Q: The target is a nuclear pore complex subunit from Bacteroidota, possibly a single domain of it: METIEIVGTNKSPFVKFDAEVGLIEIKGRSAIENTIEFYKPLVEWISLYRSSPKASTEIKIYLEYFNTATSKCLTDLFKEIDALFKDGYQVNFNWYYEDEDILESGQDYQSFLKVPFNMVELEIAD

The starting minibinder is: NVTEEEEIEELLEEAFEEALRLGVDSDDELYRFMEKADERAAEERGADEEEYREFDKILRKAFLRALVKFEERN

The predicted pose of the binder on its target:
């Protein structure tokens, strides 16, 4: 499978999906105008990865901010990851947060998925 | 500002709960309501990214709360 690597901007996140090591990472800010266009190929990648996944997959989600349109796309993306977990593979899902609003969003997603989330608080310098 | 934010959040939550009562077995109604609210907010705020972000944070919270309730019903 082809590795996805997308450079982040102030409105779109860094993305790294690597099937050789079992990594799904999204990091940064998501305030994209064409949100469906950005996330659809990512959802499709995970669906294909599930056909021959690694025994253990590491998920790293660190969103400083994401708009409401992103919330719907993330739901689709996380349901694919949840399906990987339900298929019996090990999934280490890390939800990084700096503030309560992001933490609460992660708790909301976890509340209707079976895969457990590791809620990782980021320390604020100074 | 905090009191105004809380009032807007409550109004959005009430609107989403009404959408849940009307949208049986589908989250499409939640998403359509969300898109309309987001579109109107963007039109009123124009290019002021900060004002849009502050409203969008409230909308996101209300949307995710409604989504949780929808998923718990199904």
């Amino acid at each position: 499978m082809e590795t996805i690597e997308i450079v982040g901007t102030n409105k779109s996140p860094f993305v790294k999906f690597d099937a050789e090591v079992g990594l799904i990472e999204i990091k940064g800010r998501s305030a994209i105008e064409n949100t469906i266009e950005f996330y659809k190929p990512l959802v499709e990648w995970i669906s294909l990865y599930r056909s021959s996944p690694k025994a253990s997959t590491e998920i790293k989600i660190y969103l400083e901010y994401f708009n409401t349109a992103t919330s719907k796309c993330l739901t689709d993306l996380f349901k694919e990851i949840d399906a990987l977990f339900k298929d019996g593979y090990q999934v280490n899902f890390n939800w990084y947060y700096e503030d309560e609003d992001i933490l609460e969003s992660g708790q909301d997603y976890q509340s209707f998925l079976k895969v457990p989330f590791n809620m990782v608080e980021l320390e604020i310098a100074d | 500002n905090v009191t105004e934010e809380e009032e807007i959040e409550e109004l959005l939550e009430e609107a989403f709960e009404e959408a849940l009562r009307l949208g049986v077995d589908s989250d499409d109604e939640l998403y359509r309501f969300m898109e309309k609210a987001d579109e109107r907010a963007a039109e009123e705020r124009g290019a002021d990214e900060e004002e849009y972000r502050e409203f969008d944070k409230i909308l996101r919270k209300a949307f995710l709360r409604a989504l949780v309730k929808f998923e718990e019903r199904n």

A: All structures and outcomes here are computed predictions, and none comes from an experiment.

Q: What do the binder swaps R53Y and R60Y do?

A: The modelled interaction gets much weaker, and no reliable pose emerges. Both arginines sit in the third helix. R53 rests against target Y65, near the like-charged target R29, while R60 hydrogen-bonds to the backbone of target F66. A rigid ring may be unable to replace that flexible donor, but either swap could be responsible.

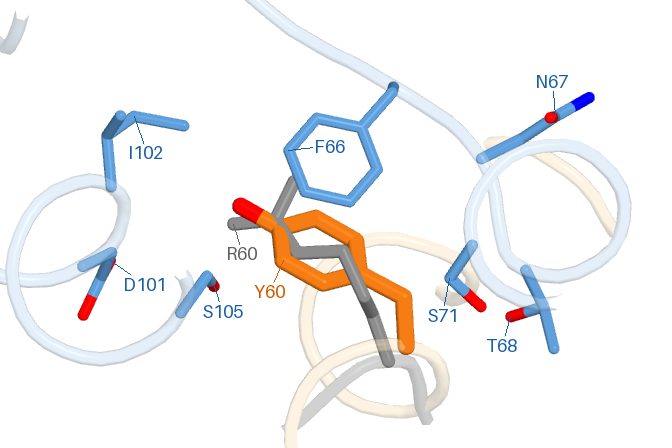
Binder R60Y is shown near target F66, T68 and S71, with the old side chain gray, the new one orange and target residues blue. Throughout, dashed lines are the polar contacts of just the one model drawn; the text counts only contacts that most of the models share.

Q: How about R60K, F63W, R65K and E72N, all in the third helix?

A: The modelled interaction gets stronger, and this becomes the template, the design that further swaps build on. Binder K60 keeps arginine's hydrogen bonds and also reaches target S71. W63 still lies against target T68 and K72, and its ring NH can donate the new hydrogen bond to target S71. Binder K65 gives up arginine's salt bridges to target E104 and D108, while N72 just grazes target S111 and F112. The added contacts with target S71 may explain the gain, though no swap is isolated.

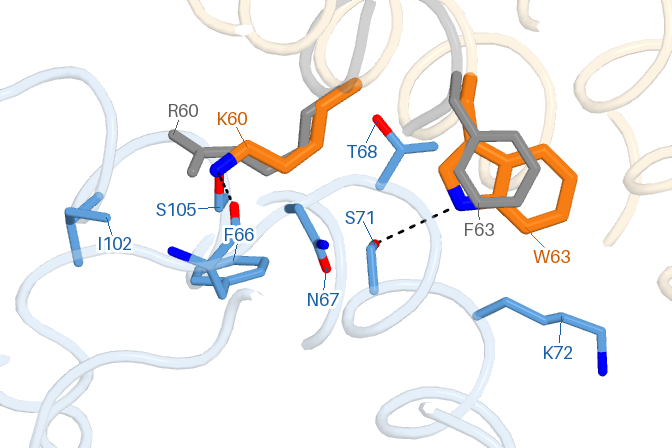
Binder R60K and F63W appear with target F66, T68, S71 and K72.

Q: What follows from D27N with D56S?

A: This pair weakens the modelled interaction. In the binder's second helix, neutral N27 loses aspartate's salt bridge to target K79, though it also escapes the like charge of target D76. In the third helix, D56 hydrogen-bonds to target Y65 and T68, whereas the shorter serine hardly reaches T68. Both losses plausibly count.

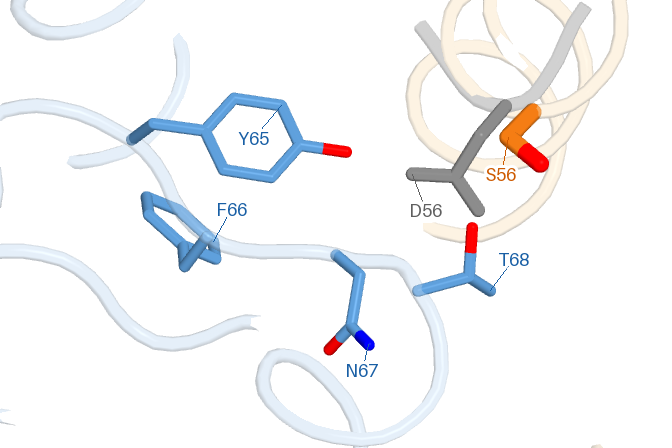
Binder D56S is drawn beside target Y65, N67 and T68.

Q: And K60F together with E71K?

A: The modelled interaction is far weaker, with no dependable placement of the binder. Phenylalanine's side chain cannot donate a hydrogen bond to the backbone of target F66. Binder E71 pairs with target K79, so a lysine there would turn attraction into repulsion. Either could account for the drop.

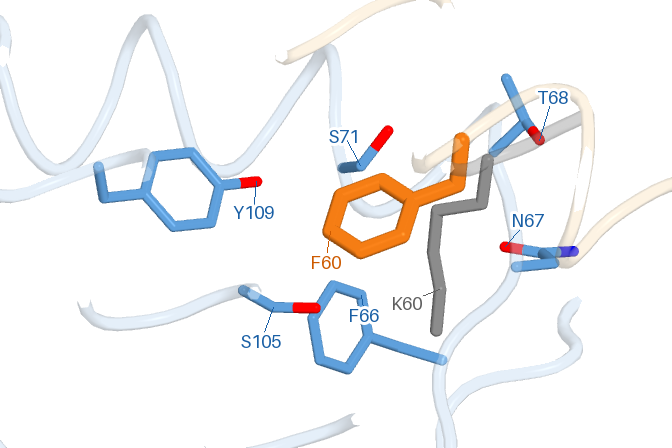
Binder K60F is shown with target F66, T68 and S71.

Q: What happens with L59W and V68H?

A: They leave the modelled interaction much weaker and the pose uncertain. In the template's third helix, L59 touches target T68, and V68 fits against target D108 and F112. Both replacements are bulkier and histidine is more polar, so crowding or a poor chemical match is possible.

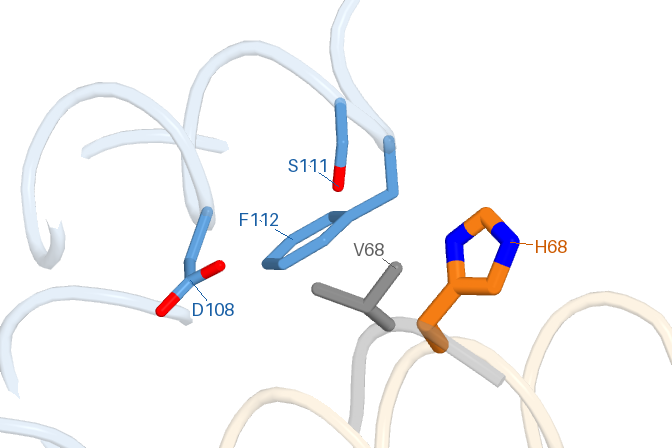
Binder V68H appears near target D108, S111 and F112.

Q: How does the template take Y31D and L67F?

A: The modelled interaction weakens sharply. Binder Y31, in the second helix, lies against target K72, but aspartate makes no lasting contact there. F67 keeps leucine's partners, target T75 and F112. Elsewhere, the salt bridge to target K72 passes from binder D28 to D38, and W63 loses its hydrogen bond to target S71. The ring at binder position 31 may help organize this patch, though the bulkier F67 could also disturb it.

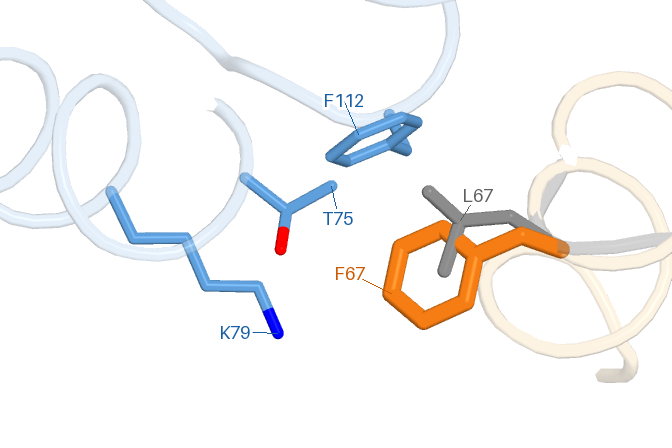
Binder L67F is drawn with target T75, K79 and F112.

Q: What about I8V in the first helix and A42M in the second?

A: The modelled interaction becomes much stronger, and both swaps enter the template. Neither position has a steady target contact before or after. Binder Y31 gains contact with target T68, and D56 loses its hydrogen bond to target Y65, which hardly explains so large a gain. A change in how the binder's helices fit together is one possibility.

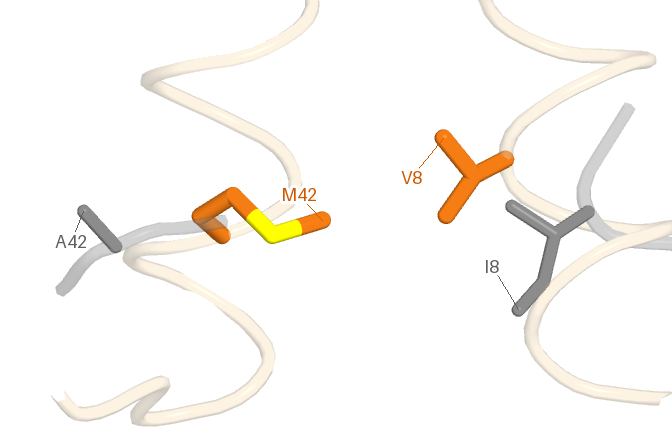
Binder I8V and A42M are shown, with no target residue close enough to draw.

Q: Where do L59H and V68A lead?

A: The modelled interaction stays about the same, so the template stands. Binder H59 touches target T68 as leucine does, while the small A68 only skims target D108 and F112. Binder Y31 loses target T68, but D56 regains its bond to target Y65, L64 reaches target S71, and N72 bonds to the backbone of target S111. These gains may offset the thinner packing.

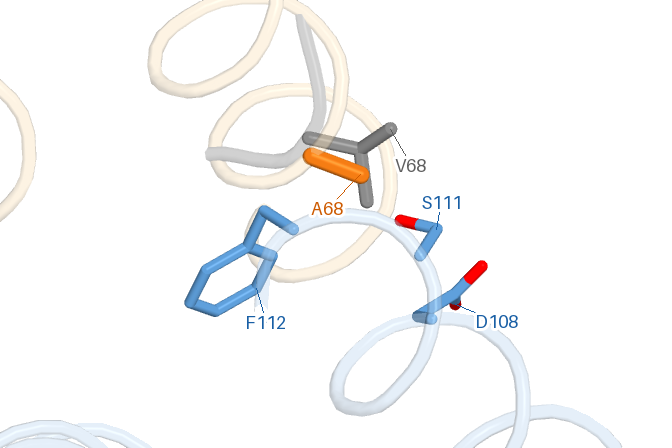
Binder V68A appears beside target D108, S111 and F112.

Q: What is the effect of Y31Q with V68L?

A: A much weaker modelled interaction results, and the pose shifts. Binder Q31 leaves target T68 and hydrogen-bonds to target T35 and the backbone of A69. L68 keeps target F112 but loses D108. Binder D27 and D28 lose their salt bridges to target K79 and K72, respectively, and D28 pairs with target K40 instead. The new polar contacts apparently do not repay the lost arrangement.

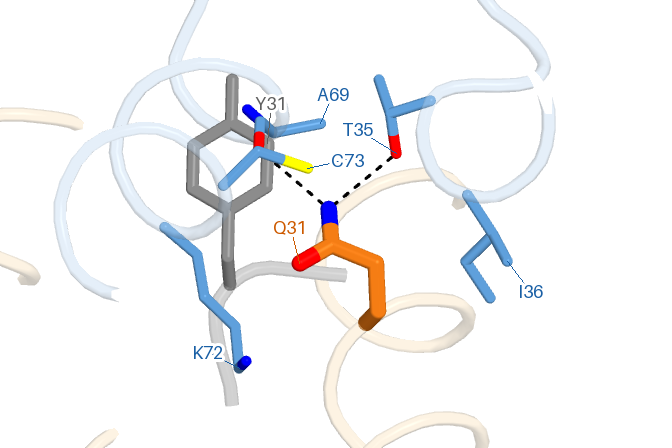
Binder Y31Q is shown with target T35, I36, A69 and K72, the old binder laid onto the new pose.

Q: And if the swaps are D56S and L59A?

A: The modelled interaction gets far weaker. Binder D56 hydrogen-bonds to both the side chain and backbone of target T68, with L59 nestled alongside. Serine loses those bonds, alanine scarcely reaches, and binder K60 loses its backbone bond to target T68 too. Shortening both side chains seems to loosen the hold on this threonine.

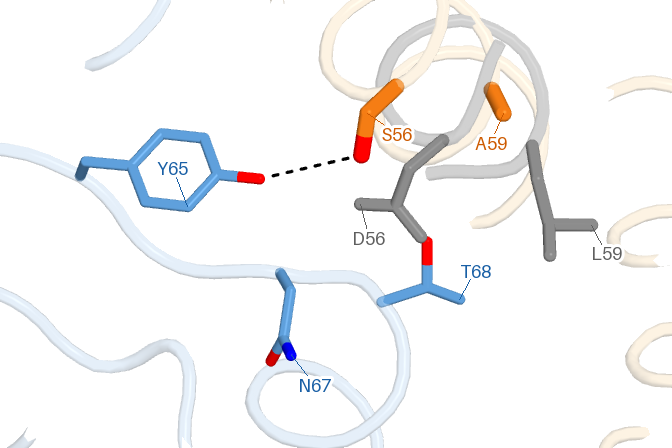
Binder D56S and L59A are drawn with target Y65, N67 and T68.

Q: What comes of Y31L, K60M, L64Y and V68H?

A: Together they greatly weaken the modelled interaction, and no pose can be trusted. On the binder, position 31 loses its ring and position 60 its side-chain donor. Tyrosine adds bulk where L64 meets target S105, D108 and Y109, and histidine does so beside target F112. The individual effects cannot be separated.

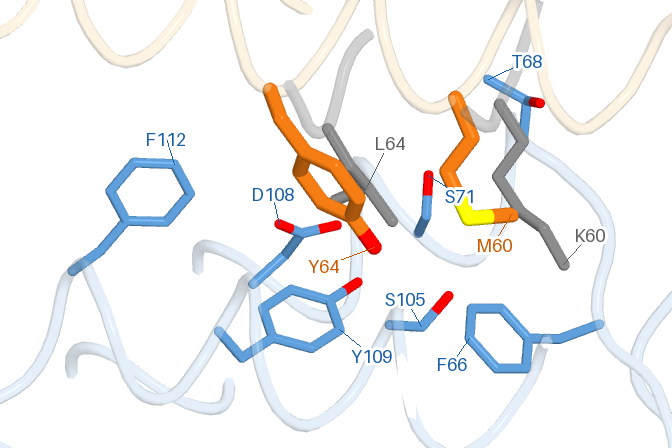
Binder K60M and L64Y appear with target F66, T68, S105, D108 and Y109.

Q: How do D27S and N72K fare?

A: The modelled interaction comes out much weaker. Binder S27 only brushes target K79, so aspartate's salt bridge is gone. The binder's new K72, late in the third helix, makes fuller contact with target S111 than asparagine does. The lost charge pair is the more obvious explanation, in line with the step containing D27N.

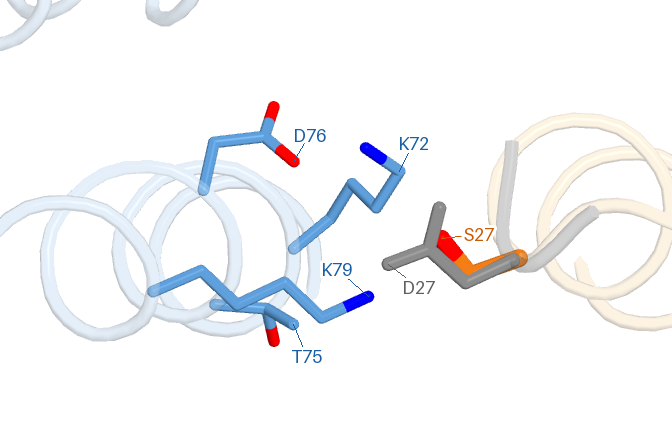
Binder D27S is shown near target K72, D76 and K79.

Q: What do D56E and K60L change?

A: They make the modelled interaction far weaker. Binder E56 keeps the charge and a hydrogen bond to target T68, but loses the bonds involving backbone atoms. L60 still touches target F66 without hydrogen-bonding, and binder L59 loses contact with target T68. This target loop seems to need precise polar geometry, which an acid one carbon longer may miss.

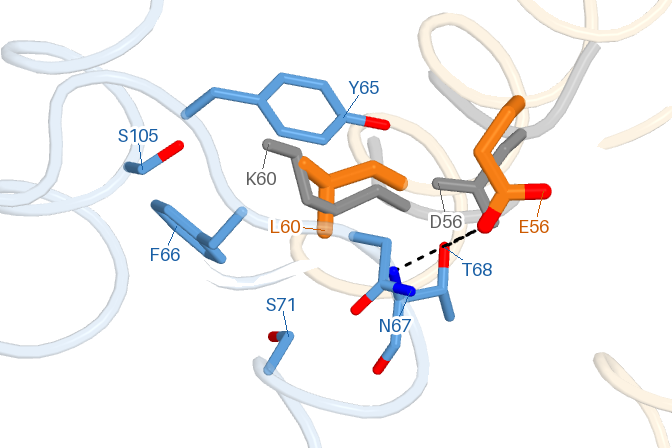
Binder K60L and D56E are drawn beside target F66, N67 and T68.

Q: Suppose D27S and N72K come with E35A and V68A?

A: The modelled interaction is much weaker than the template's. Binder S27 again lacks the salt bridge to target K79. Binder A68 and K72 make only glancing contacts around target S111, and binder position 35 has no steady partner either way. Since D27S and N72K give a large drop by themselves, the added alanines need not be the cause.

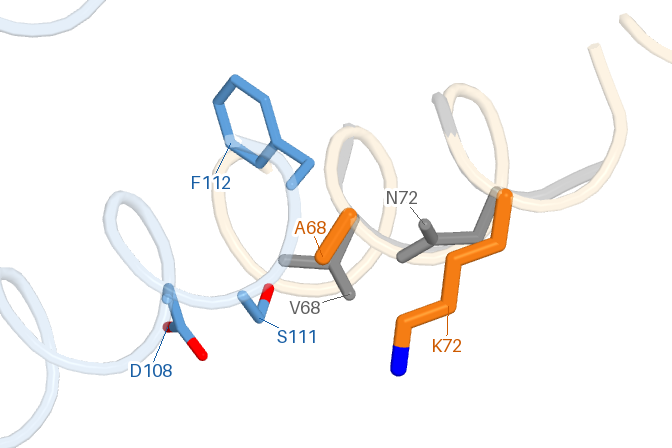
Binder V68A and N72K appear with target D108, S111 and F112.

Q: What about K60Q and K65R?

A: The modelled interaction is essentially unchanged, and the template is kept. Binder Q60 reproduces lysine's contacts, including the hydrogen bond to the backbone of target F66, suggesting that a flexible donor matters more than charge. In this template binder K65 forms salt bridges with target E104 and D108, while R65 has no steady contact, so those bridges look dispensable.

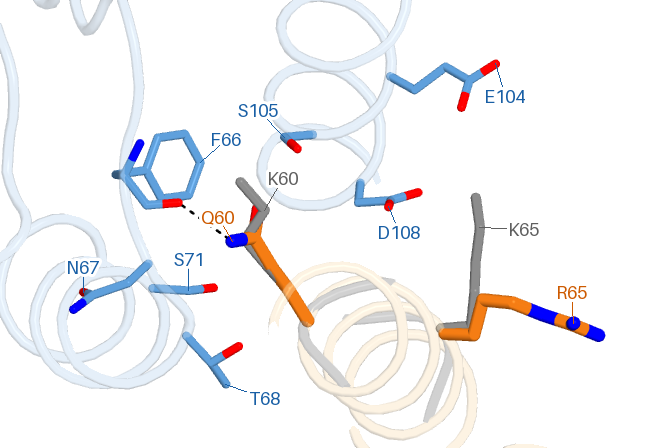
Binder K60Q and K65R are shown with target F66, T68, E104 and D108.

Q: How does a step with D28E, D56G, L64R and N72G turn out?

A: The modelled interaction weakens greatly, and the binder finds no convincing pose. E28 lengthens the acid that pairs with target K72, G56 removes the side chain bonding to target T68, and R64 puts a long, charged group where leucine meets target Y109. Two glycines may also destabilize the third helix. No single cause stands out.

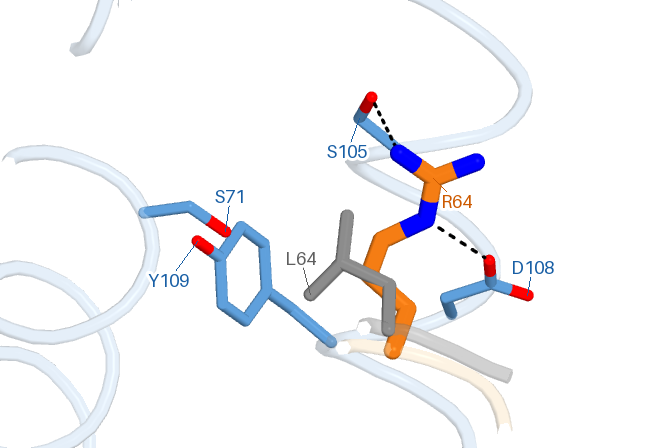
Binder L64R is drawn near target S105, D108 and Y109.

Q: And L59T, W63Y, L64S and K65R?

A: These yield a far weaker modelled interaction. Binder T59 still touches target T68. Y63 lies against target S71 but lacks tryptophan's hydrogen bond, and R65 again makes no steady contact. Binder S64 hydrogen-bonds to target D108 while giving up leucine's packing against target S105 and Y109. The changes at binder positions 63 and 64 are the likeliest costs.

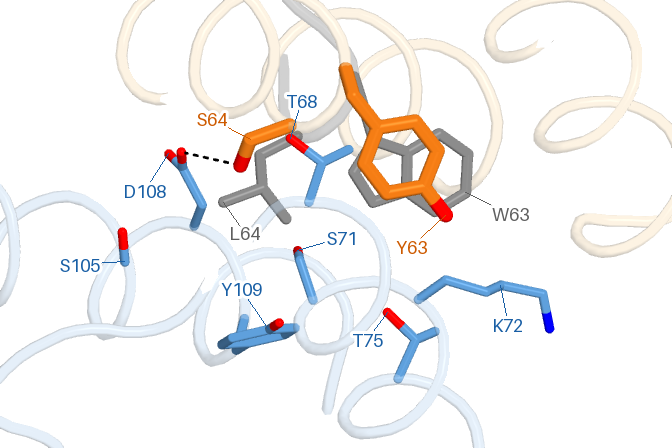
Binder W63Y and L64S appear with target S71, K72, D108 and Y109.

Q: What happens with Y31F and D38F in the second helix?

A: The modelled interaction strengthens, and the template takes both swaps. Binder F31 covers target T68 and K72 just as tyrosine does, so the hydroxyl seems unnecessary. Binder position 38 has no steady target contact before or after, and D56 loses touch with target N67. These contacts do not explain the gain.

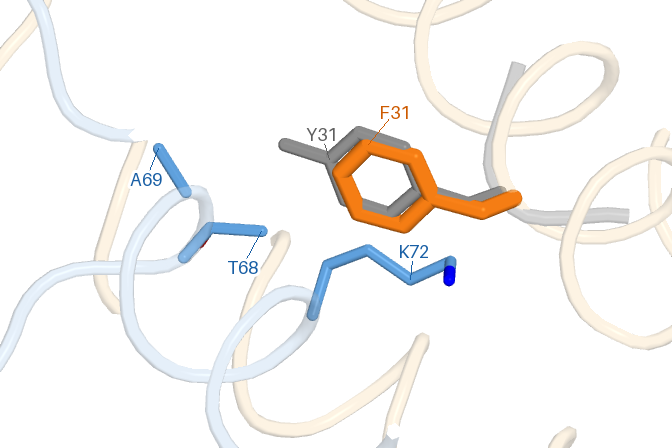
Binder Y31F is shown beside target T68, A69 and K72.

Q: What do V2M and F31Y do?

A: The modelled interaction holds roughly level, leaving the template as it is. Binder position 2, in the first helix, has no steady target contact, and Y31 meets the same target T68 and K72. Either ring seems acceptable. That hints that D38F contributes to the preceding gain, although V2M clouds the comparison.

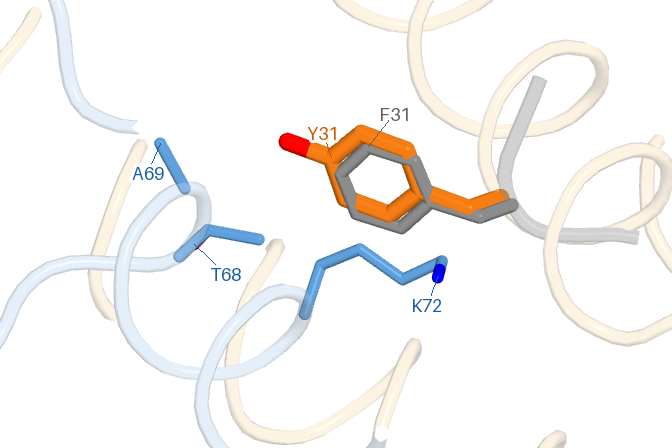
Binder F31Y is drawn with target T68, A69 and K72.

Q: Which design is best overall?

A: It is the template carrying I8V, Y31F, D38F, A42M, R60K, F63W, R65K and E72N. Its modelled interaction is far stronger than the starting design's, and its interface is confidently predicted.

Its sequence is: NVTEEEEVEELLEEAFEEALRLGVDSDDELFRFMEKAFERAMEERGADEEEYREFDKILKKAWLKALVKFENRN

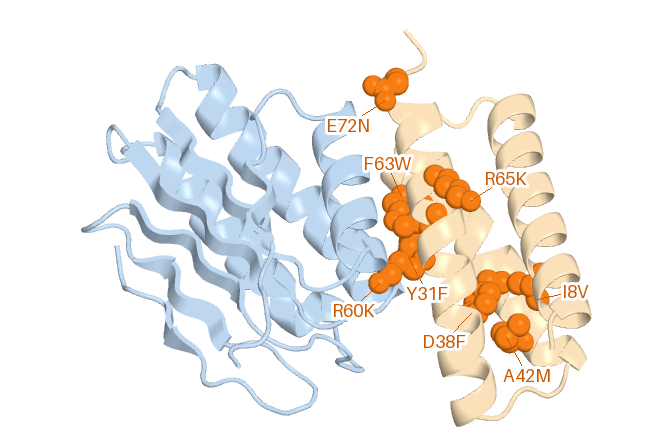
The whole final complex shows the target pale blue and the binder pale orange, with side chains that differ from the start as orange spheres.

Q: What does this target want from a binder?

A: With the caution that every step combines swaps, the predictions favor a polar grip on the target loop at F66 to T68. That means aspartate at binder position 56 and a flexible donor, such as lysine or glutamine, at 60, with leucine or histidine alongside at 59.

On the binder, they also favor phenylalanine or tyrosine at 31 against target T68 and K72, and tryptophan at 63 bonding to target S71. Leucines at binder positions 64 and 67 and a small nonpolar residue at 68 cover target T75, Y109 and F112. Binder acids D27, D28 and E71 pair with target K72 and K79. Positions without target contact deserve attention too, since the largest predicted gain comes from I8V with A42M.

The predictions argue against removing or reversing those acids, resizing binder D56, placing aromatic or nonpolar residues at 60, losing the ring at 31, replacing L64 with polar residues, or adding bulk at 68.